# Editing a minibinder against a ribonuclease P protein

The target is the protein component of ribonuclease P, a tRNA-processing enzyme, from Rhodospirillales. The site spans strands, helices and loops, mixing many basic residues with aromatic and aliphatic ones.

Target sequence: MGGAPARLKTRRDFLRVAGTRRKWVTPGFILQIAPNPAAAPAPADGPASPAAAGSSDSDTAGLRVGFTTSRKVGNAVKRNRARRRLRAVADQVMPQHAKPGYDYVLIGRADATVSLPFDQMLHDLRWALKRLGALRGSDGNGNKVGQS

Starting design, an 84-residue minibinder: QEYSEEAEEEWEESIERAIFLHPILKRMVLRMADEGVSDEEISRRVNRFLKRYFRRRKAPVGLLGMTFYLKDGSQFDIEYRGNQ

Here is the predicted structure of the unmutated complex.
Amino acid sequence: MGGAPARLKTRRDFLRVAGTRRKWVTPGFILQIAPNPAAAPAPADGPASPAAAGSSDSDTAGLRVGFTTSRKVGNAVKRNRARRRLRAVADQVMPQHAKPGYDYVLIGRADATVSLPFDQMLHDLRWALKRLGALRGSDGNGNKVGQS
Amino acid sequence: QEYSEEAEEEWEESIERAIFLHPILKRMVLRMADEGVSDEEISRRVNRFLKRYFRRRKAPVGLLGMTFYLKDGSQFDIEYRGNQ
């Protein structure tokens, strides 16, 4: 709860993210992103807007993460294991490294999602964020999102 | 209102195409790396293959690239250039 990103839960939001053209495939999962339509920061930096400055979601405002699996990931036990593992990976990476203002979906693959080394999954998620332009501090913006 | 069964089906098919494609490309990349082909030439050959492959098949929507690991553990990325 404290540092974990908000969950992306509705099928409408999953489909909106799927409708973007931005995905990256890793050995253990697919990462998709789309801008969060509800999370636009105030025109003055988010923290510079007094209402947003103390918000618990100022750094994670509009950062929502969904987890699902492809149809090819076997039975419910395997699918639940994959989602649980992806959530653990995302909980360690996304709060510190993912740009706010986006919705993200991690999609589990067959056995690789549960069998690959956890450290490789952490690295691959940071790398996928970089390749999709959603890694904090990697796009030439030295400020936080809208913050000076 | 934004949900449709067609959009959901399209998403599932696109995801399945990307998942199916990854091991095909992995095998190509590993073989060429074992043969000593340079990273730049591997990327060129993979993108040429993808151009032919998608002549008769839909490309995964919004695919920008894929990550693979070689036998020695080193990372290799393929950027998909058909979206340019």

All structures and effects on binding described here are computed predictions, not laboratory measurements. Each round edits the running best and is compared with it. Edited residues always belong to the binder.

## Round 1: Pro23 to Arg

Problem: Is predicted binding preserved in the Pro23 to Arg variant?

Solution: Preserved and improved, so this becomes the running best. Both residues, in the binder's first helix, only graze target Arg109. Binder Glu79 gains packing against target Trp24, while binder Ile15 leaves target Ile30. The contacts offer no clear explanation, though removing a proline may relieve strain in the helix.

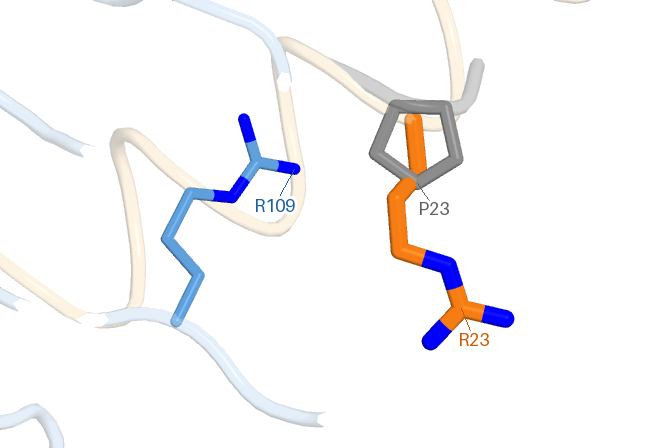
Pro23 to Arg, with the old side chain gray, the new one orange and target Arg109 blue. Only one of the repeated predictions is pictured each time, with dashes for its possible hydrogen bonds; the text counts only contacts that most of the models share.

## Round 2: Glu16 to Asp

Problem: Is Glu16 to Asp an upgrade or a downgrade?

Solution: Neither; it is a predicted sideways move, and Glu16 stays. This helix glutamate hydrogen-bonds to the backbone of target Arg71 and rests against target Lys72. The shorter aspartate forms a salt bridge with that arginine instead, plausibly an even trade.

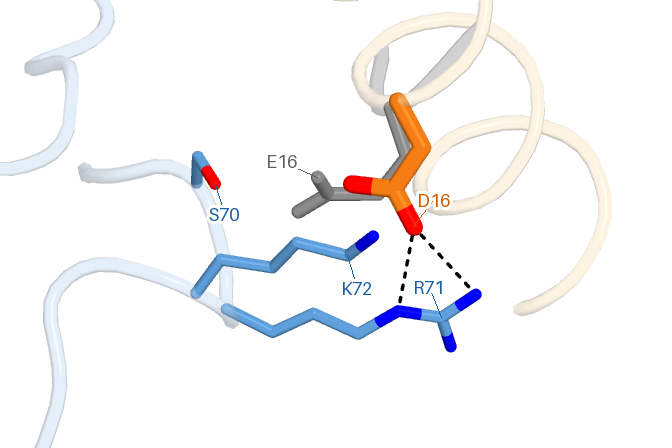
Glu16 to Asp, with target Ser70, Arg71 and Lys72.

## Round 3: Gln75 to Ser

Problem: What verdict would you give Gln75 to Ser?

Solution: Unfavourable; predicted binding goes down, and the edit is dropped. Gln75, on the binder's second strand, lies against target Trp127. Serine makes no lasting contact, probably because it is too short to cover the indole ring.

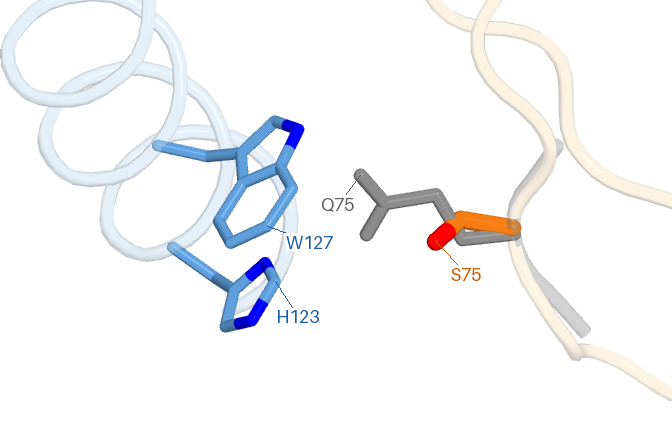
Gln75 to Ser, with target His123 and Trp127.

## Round 4: His22 to Tyr and Gln75 to Arg

Problem: Does binding survive His22 to Tyr with Gln75 to Arg intact?

Solution: No, it is predicted to weaken, and the pair is discarded. In the helix, His22 touches target Val25, Pro27 and Arg109 and hydrogen-bonds to that arginine. The bulkier tyrosine loses the bond and trades target Pro27 for Thr26. Arg75 keeps glutamine's packing against target Trp127 and adds a hydrogen bond to target His123. This round alone cannot apportion the loss.

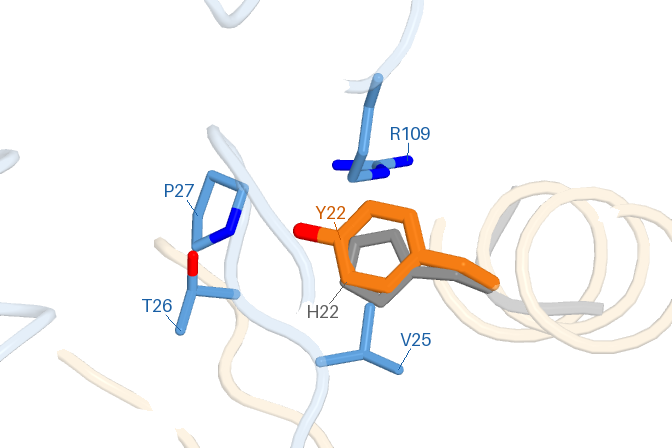
His22 to Tyr, with target Val25, Thr26, Pro27 and Arg109.

## Round 5: Glu9 to Arg

Problem: Would one anticipate the Glu9 to Arg variant to bind less well than the running best?

Solution: No, comparable binding is predicted, and Glu9 stays. The helix glutamate forms a salt bridge with target Arg71, whereas arginine finds no stable partner. The bridge appears dispensable, perhaps because binder Glu12 also pairs with that target residue.

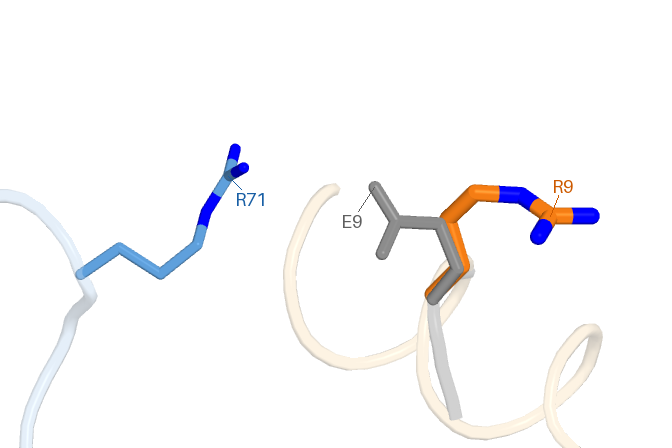
Glu9 to Arg, with target Arg71.

## Round 6: Gly65 to Pro

Problem: Is Gly65 to Pro affinity-enhancing, affinity-reducing or affinity-neutral?

Solution: Strongly affinity-reducing in the prediction, and it is rejected. Gly65, on the binder's first strand, hydrogen-bonds backbone to backbone with target Val25. The variant cannot be placed reliably on the target, so its contacts are unknown. Proline lacks an amide hydrogen and restricts the backbone, which probably disrupts the pairing of binder and target strands.

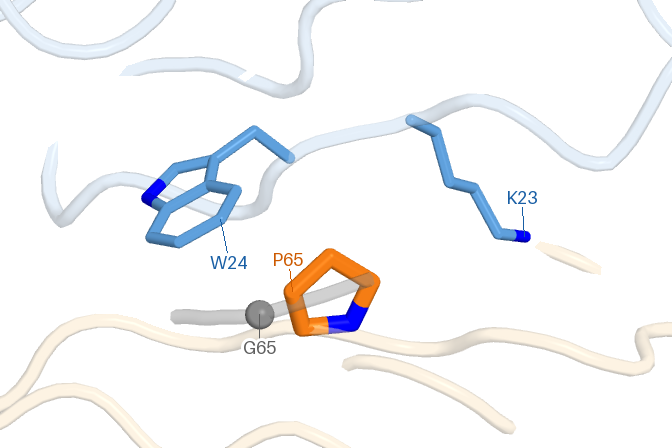
Gly65 to Pro, with target Lys23 and Trp24.

## Round 7: Glu9 to Thr

Problem: Is predicted binding preserved in the Glu9 to Thr variant?

Solution: Yes, essentially preserved, and the running best stands. Threonine gives up the salt bridge to target Arg71 and replaces it with nothing. With both a neutral and a positive substitute tolerated, charge here seems to matter little.

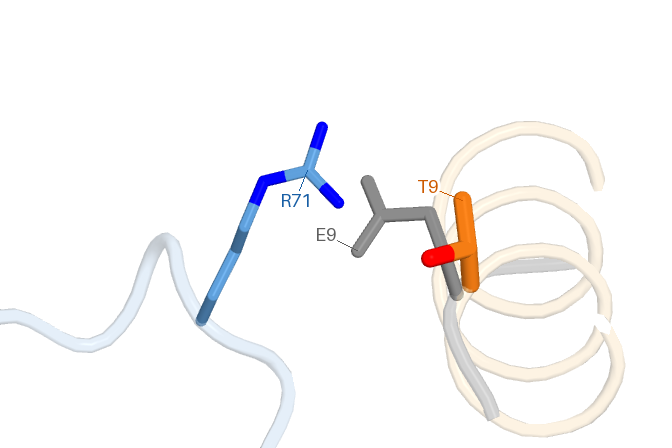
Glu9 to Thr, with target Arg71.

## Round 8: Glu12 to Leu

Problem: For binding to the target, is Glu12 to Leu an upgrade or a downgrade?

Solution: Neither; modelled binding is level, and Glu12 remains. The helix glutamate both packs against target Arg71 and pairs with its charge. Leucine keeps only the packing, which may suffice while other binder acids lie nearby.

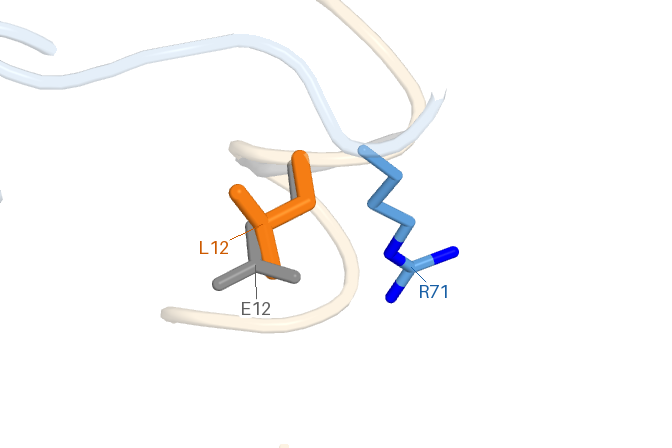
Glu12 to Leu, with target Arg71.

## Round 9: Gln75 to Asp

Problem: What verdict would you give Gln75 to Asp?

Solution: Unfavourable; computed binding falls, so Gln75 stays. Aspartate gains a hydrogen bond to target His123 but loses the packing against target Trp127. As with serine, a short side chain seems to forfeit useful contact with the ring.

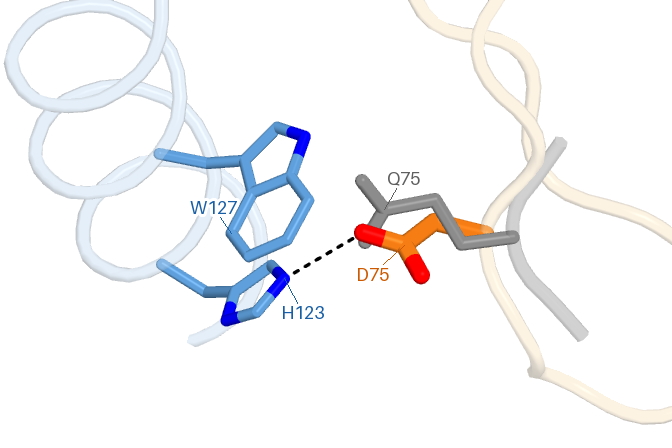
Gln75 to Asp, with target His123 and Trp127.

## Round 10: Gln75 to Arg

Problem: Does binding survive Gln75 to Arg on its own?

Solution: Yes, it is predicted to stay intact, though the edit is not adopted. Arginine is long enough to keep the contact with target Trp127, and its added hydrogen bond to target His123 brings no evident benefit. Reaching the ring thus seems to be what counts. The result also points to His22 to Tyr as the likely liability in round 4.

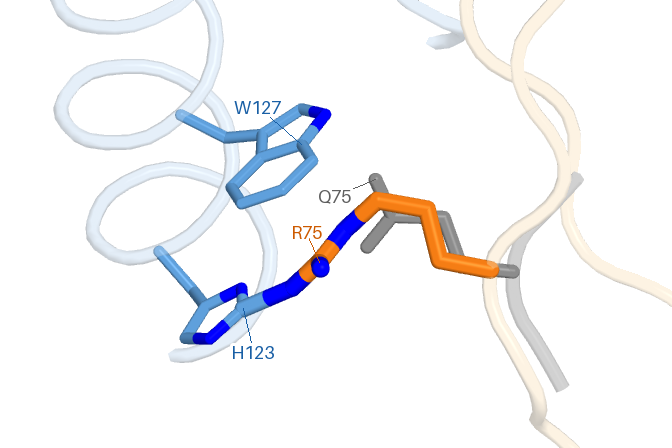
Gln75 to Arg, with target His123 and Trp127.

## Round 11: Glu8 to Arg

Problem: Would one anticipate weaker binding from Glu8 to Arg?

Solution: No, comparable binding is expected, and the running best is unchanged. Packing and a salt bridge between this helix position and target Arg11 give way to two neighbouring positive charges. Shifts elsewhere may offset the repulsion: binder Trp11 loses target Leu15 but gains target Gln32 and Ile107, and binder Ile15 regains target Ile30.

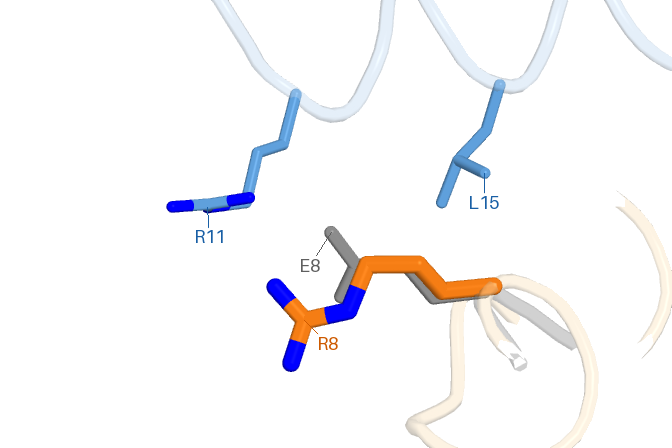
Glu8 to Arg, with target Arg11 and Leu15.

## Round 12: Leu30 to Arg

Problem: How would you categorise Leu30 to Arg: affinity-enhancing, affinity-reducing or affinity-neutral?

Solution: Affinity-enhancing in the prediction, and it joins the running best. Neither residue at this helix position holds a target contact. Elsewhere, backbone bonding to target Lys23 passes from binder Val61 and Gly62 to binder Leu63, and Val61 settles against target Arg21. The benefit is presumably indirect, perhaps through this adjusted strand pairing.

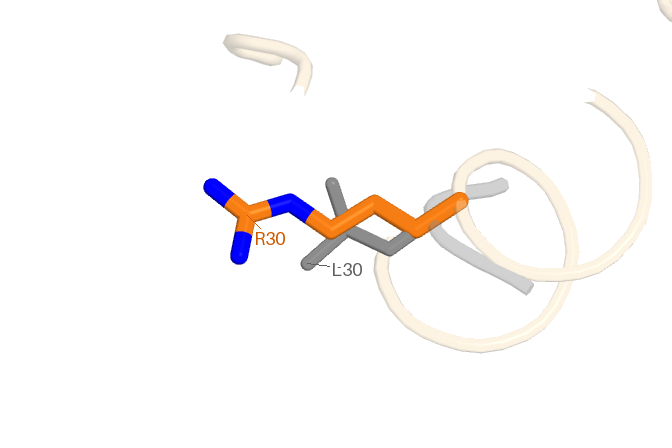
Leu30 to Arg, with no target residue near enough to draw.

## Round 13: Asp34 to Ala

Problem: Is predicted binding preserved in the Asp34 to Ala variant?

Solution: Yes, essentially preserved, and Asp34 is retained. Neither side chain engages the target from this part of the helix, which may be why removing the charge makes little difference.

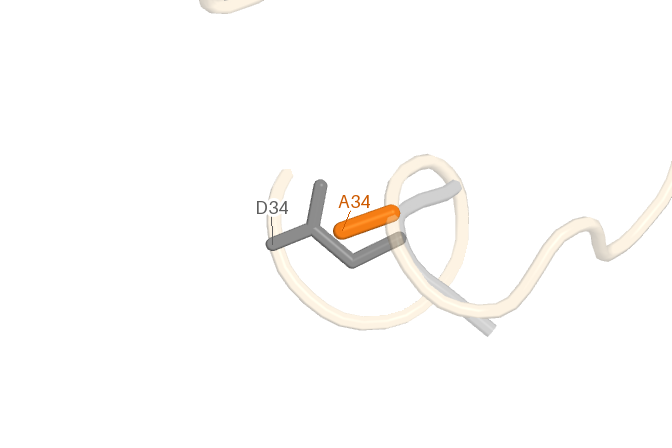
Asp34 to Ala, with no target residue near enough to draw.

## Round 14: Leu64 to Gln and Tyr69 to Asn

Problem: Is Leu64 to Gln with Tyr69 to Asn an upgrade or a downgrade?

Solution: A predicted downgrade, and neither first-strand edit is kept. Leu64 rests against target Lys23, while glutamine bonds to the backbone of target Arg21 and Lys23 and touches target Arg22, Trp24 and Leu132. Tyr69 covers target Pro27, Gln120 and Asp124, hydrogen-bonding to the aspartate. Asparagine keeps the proline contact and bonds to target Gln120 instead. Losing the aromatic ring, placing a polar group beside hydrophobic residues, or both could be responsible.

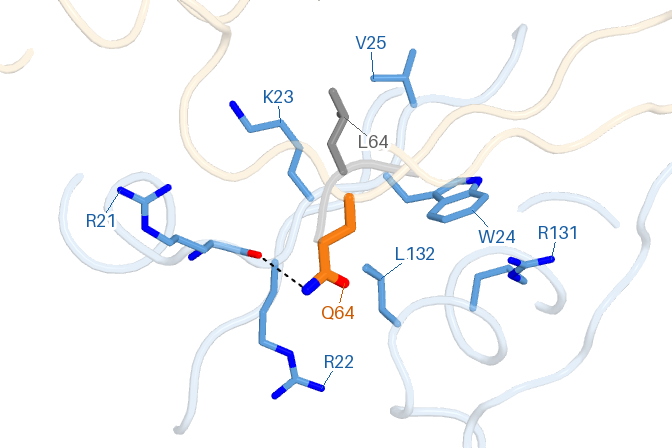
Leu64 to Gln, with target residues including Arg21, Arg22, Lys23, Trp24 and Leu132.

## Round 15: Glu2 to Trp and Met66 to Val

Problem: What verdict would you give Glu2 to Trp with Met66 to Val?

Solution: Unfavourable; modelled binding goes down, and both are dropped. Position 2, in a loop, has no persistent target contact before or after. On the first strand, Met66 packs against target Val25, whereas the shorter valine only brushes target Trp24 and Val25. Lost hydrophobic packing is a plausible cause, but contacts also shift along the binder's helix, and neither edit is tested alone.

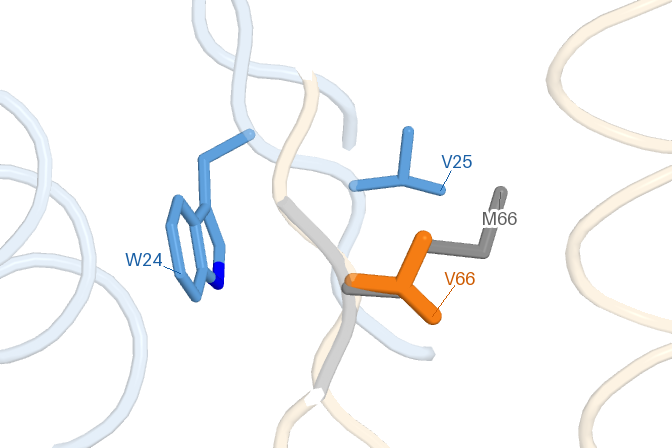
Met66 to Val, with target Trp24 and Val25.

## Round 16: Thr67 to Leu

Problem: Does binding survive Thr67 to Leu intact?

Solution: Yes, intact in the prediction, and Thr67 stays. Both residues keep the first strand's backbone bond to target Val25 and its contact with target Pro27. Leucine gives up a hydrogen bond to target Trp24 but reaches target Thr26, Asp124 and Trp127, so wider packing may compensate.

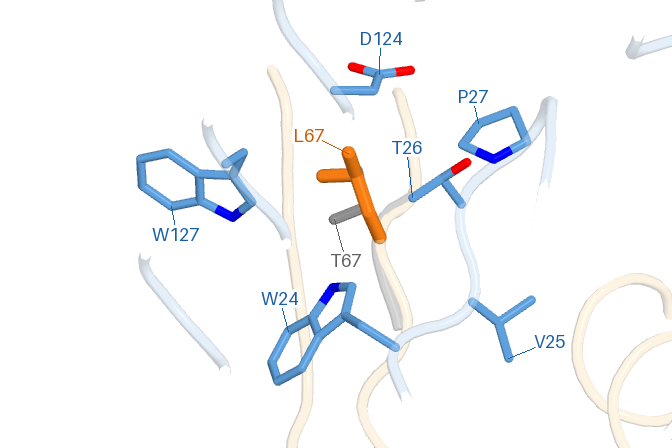
Thr67 to Leu, with target Trp24, Val25, Thr26, Pro27, Asp124 and Trp127.

## Round 17: Glu8 to Gln and Lys58 to Gly

Problem: Would one anticipate weaker binding from Glu8 to Gln with Lys58 to Gly?

Solution: No; better binding is predicted, and both edits enter the running best. Gln8 loses the salt bridge to target Arg11 and only skims that residue and target Leu15. Loop position 58 has no stable target contact in either form, but nearby binder Pro60 replaces Val61 against target Arg21, and binder Gly62 bonds to that arginine's backbone. Binder Ile15 also gains packing against target Ile30. Glycine may let the loop settle more closely, although the two edits cannot be credited separately.

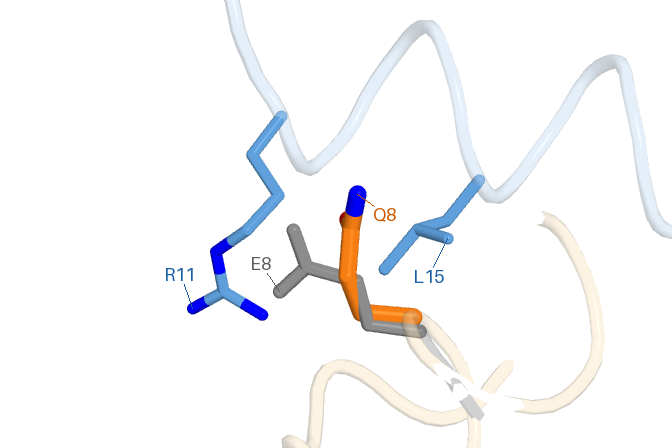
Glu8 to Gln, with target Arg11 and Leu15.

## Round 18: Glu79 to Asp

Problem: Is Glu79 to Asp affinity-enhancing, affinity-reducing or affinity-neutral?

Solution: It is computed to be affinity-reducing, so Glu79 remains. From the second strand, glutamate lies against target Trp24 and Arg131 and forms a salt bridge with the latter. Aspartate, one methylene shorter, keeps only the bridge. Reach may matter, though the tryptophan contact also disappears in rounds 2, 5 and 10 without a predicted penalty.

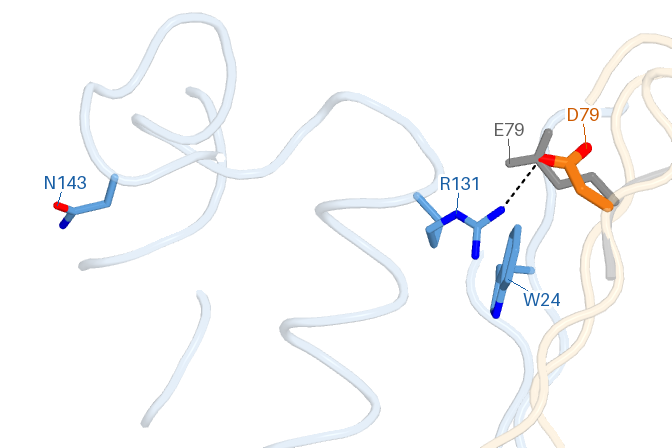
Glu79 to Asp, with target Trp24, Arg131 and Asn143.

## Round 19: Gln8 to Glu and Glu16 to Asp

Problem: Is predicted binding preserved with Gln8 to Glu and Glu16 to Asp together?

Solution: Yes, essentially preserved, and the running best stands. Glu8 restores packing and a salt bridge with target Arg11. Asp16 exchanges packing and a hydrogen bond at target Arg71 for a salt bridge, and binder Glu9 and Glu12 gain bridges too. Meanwhile binder Ile15 loses target Ile30, and binder Glu79 stops packing against target Trp24 and Arg131. The gains and losses may cancel, or that packing may not fully explain round 18.

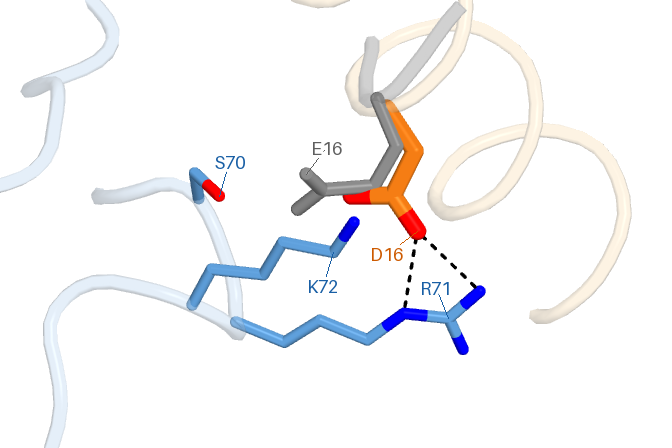
Glu16 to Asp, with target Ser70, Arg71 and Lys72.

## The resulting design

The overall best comes from round 17 and carries Glu8 to Gln, Pro23 to Arg, Leu30 to Arg and Lys58 to Gly. It is predicted to bind far better than the starting design, with a confidently modelled interface.

Final sequence: QEYSEEAQEEWEESIERAIFLHRILKRMVRRMADEGVSDEEISRRVNRFLKRYFRRRGAPVGLLGMTFYLKDGSQFDIEYRGNQ

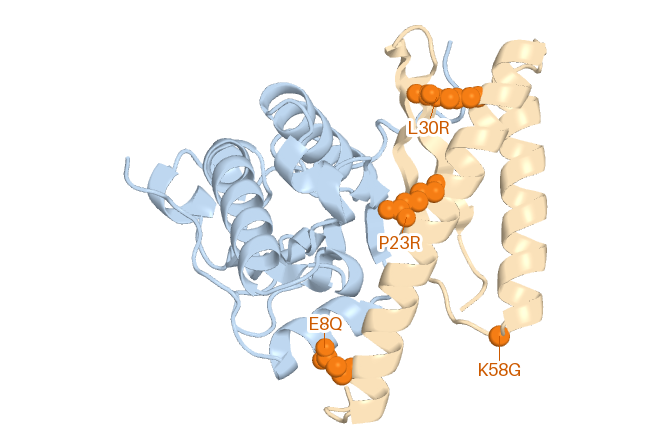
The whole final complex, with the target pale blue, the binder pale orange and the side chains that differ from the start as orange spheres.

## What this target wants from a binder

The predictions favour a binder strand, here Leu63 to Thr67, whose backbone pairs with target Arg21, Lys23 and Val25. Alongside it, binder Trp11, Ile15 and Ile19 cover a hydrophobic patch including target Phe14, Ile30 and Ile107, and binder Asp77 meets target Trp24, Trp127 and Arg131. These four binder positions are never edited, so their importance is inferred from contacts alone.

On the binder's second strand, the predictions favour length: glutamine or arginine at 75 to reach target Trp127, and glutamate over aspartate at 79 beside target Arg131. They also support keeping binder His22, which hydrogen-bonds to target Arg109. The case for the binder's hydrophobic Leu64 and Met66 and aromatic Tyr69 rests only on paired edits.

The changes to avoid are proline within the pairing strand and short side chains at 75 and 79. Individual salt bridges from the helix to target Arg11 and Arg71 appear expendable. Every edit carried forward ends up with little or no direct target contact, so the predictions favour preserving the central contacts while adjusting the helix and loop positions around them.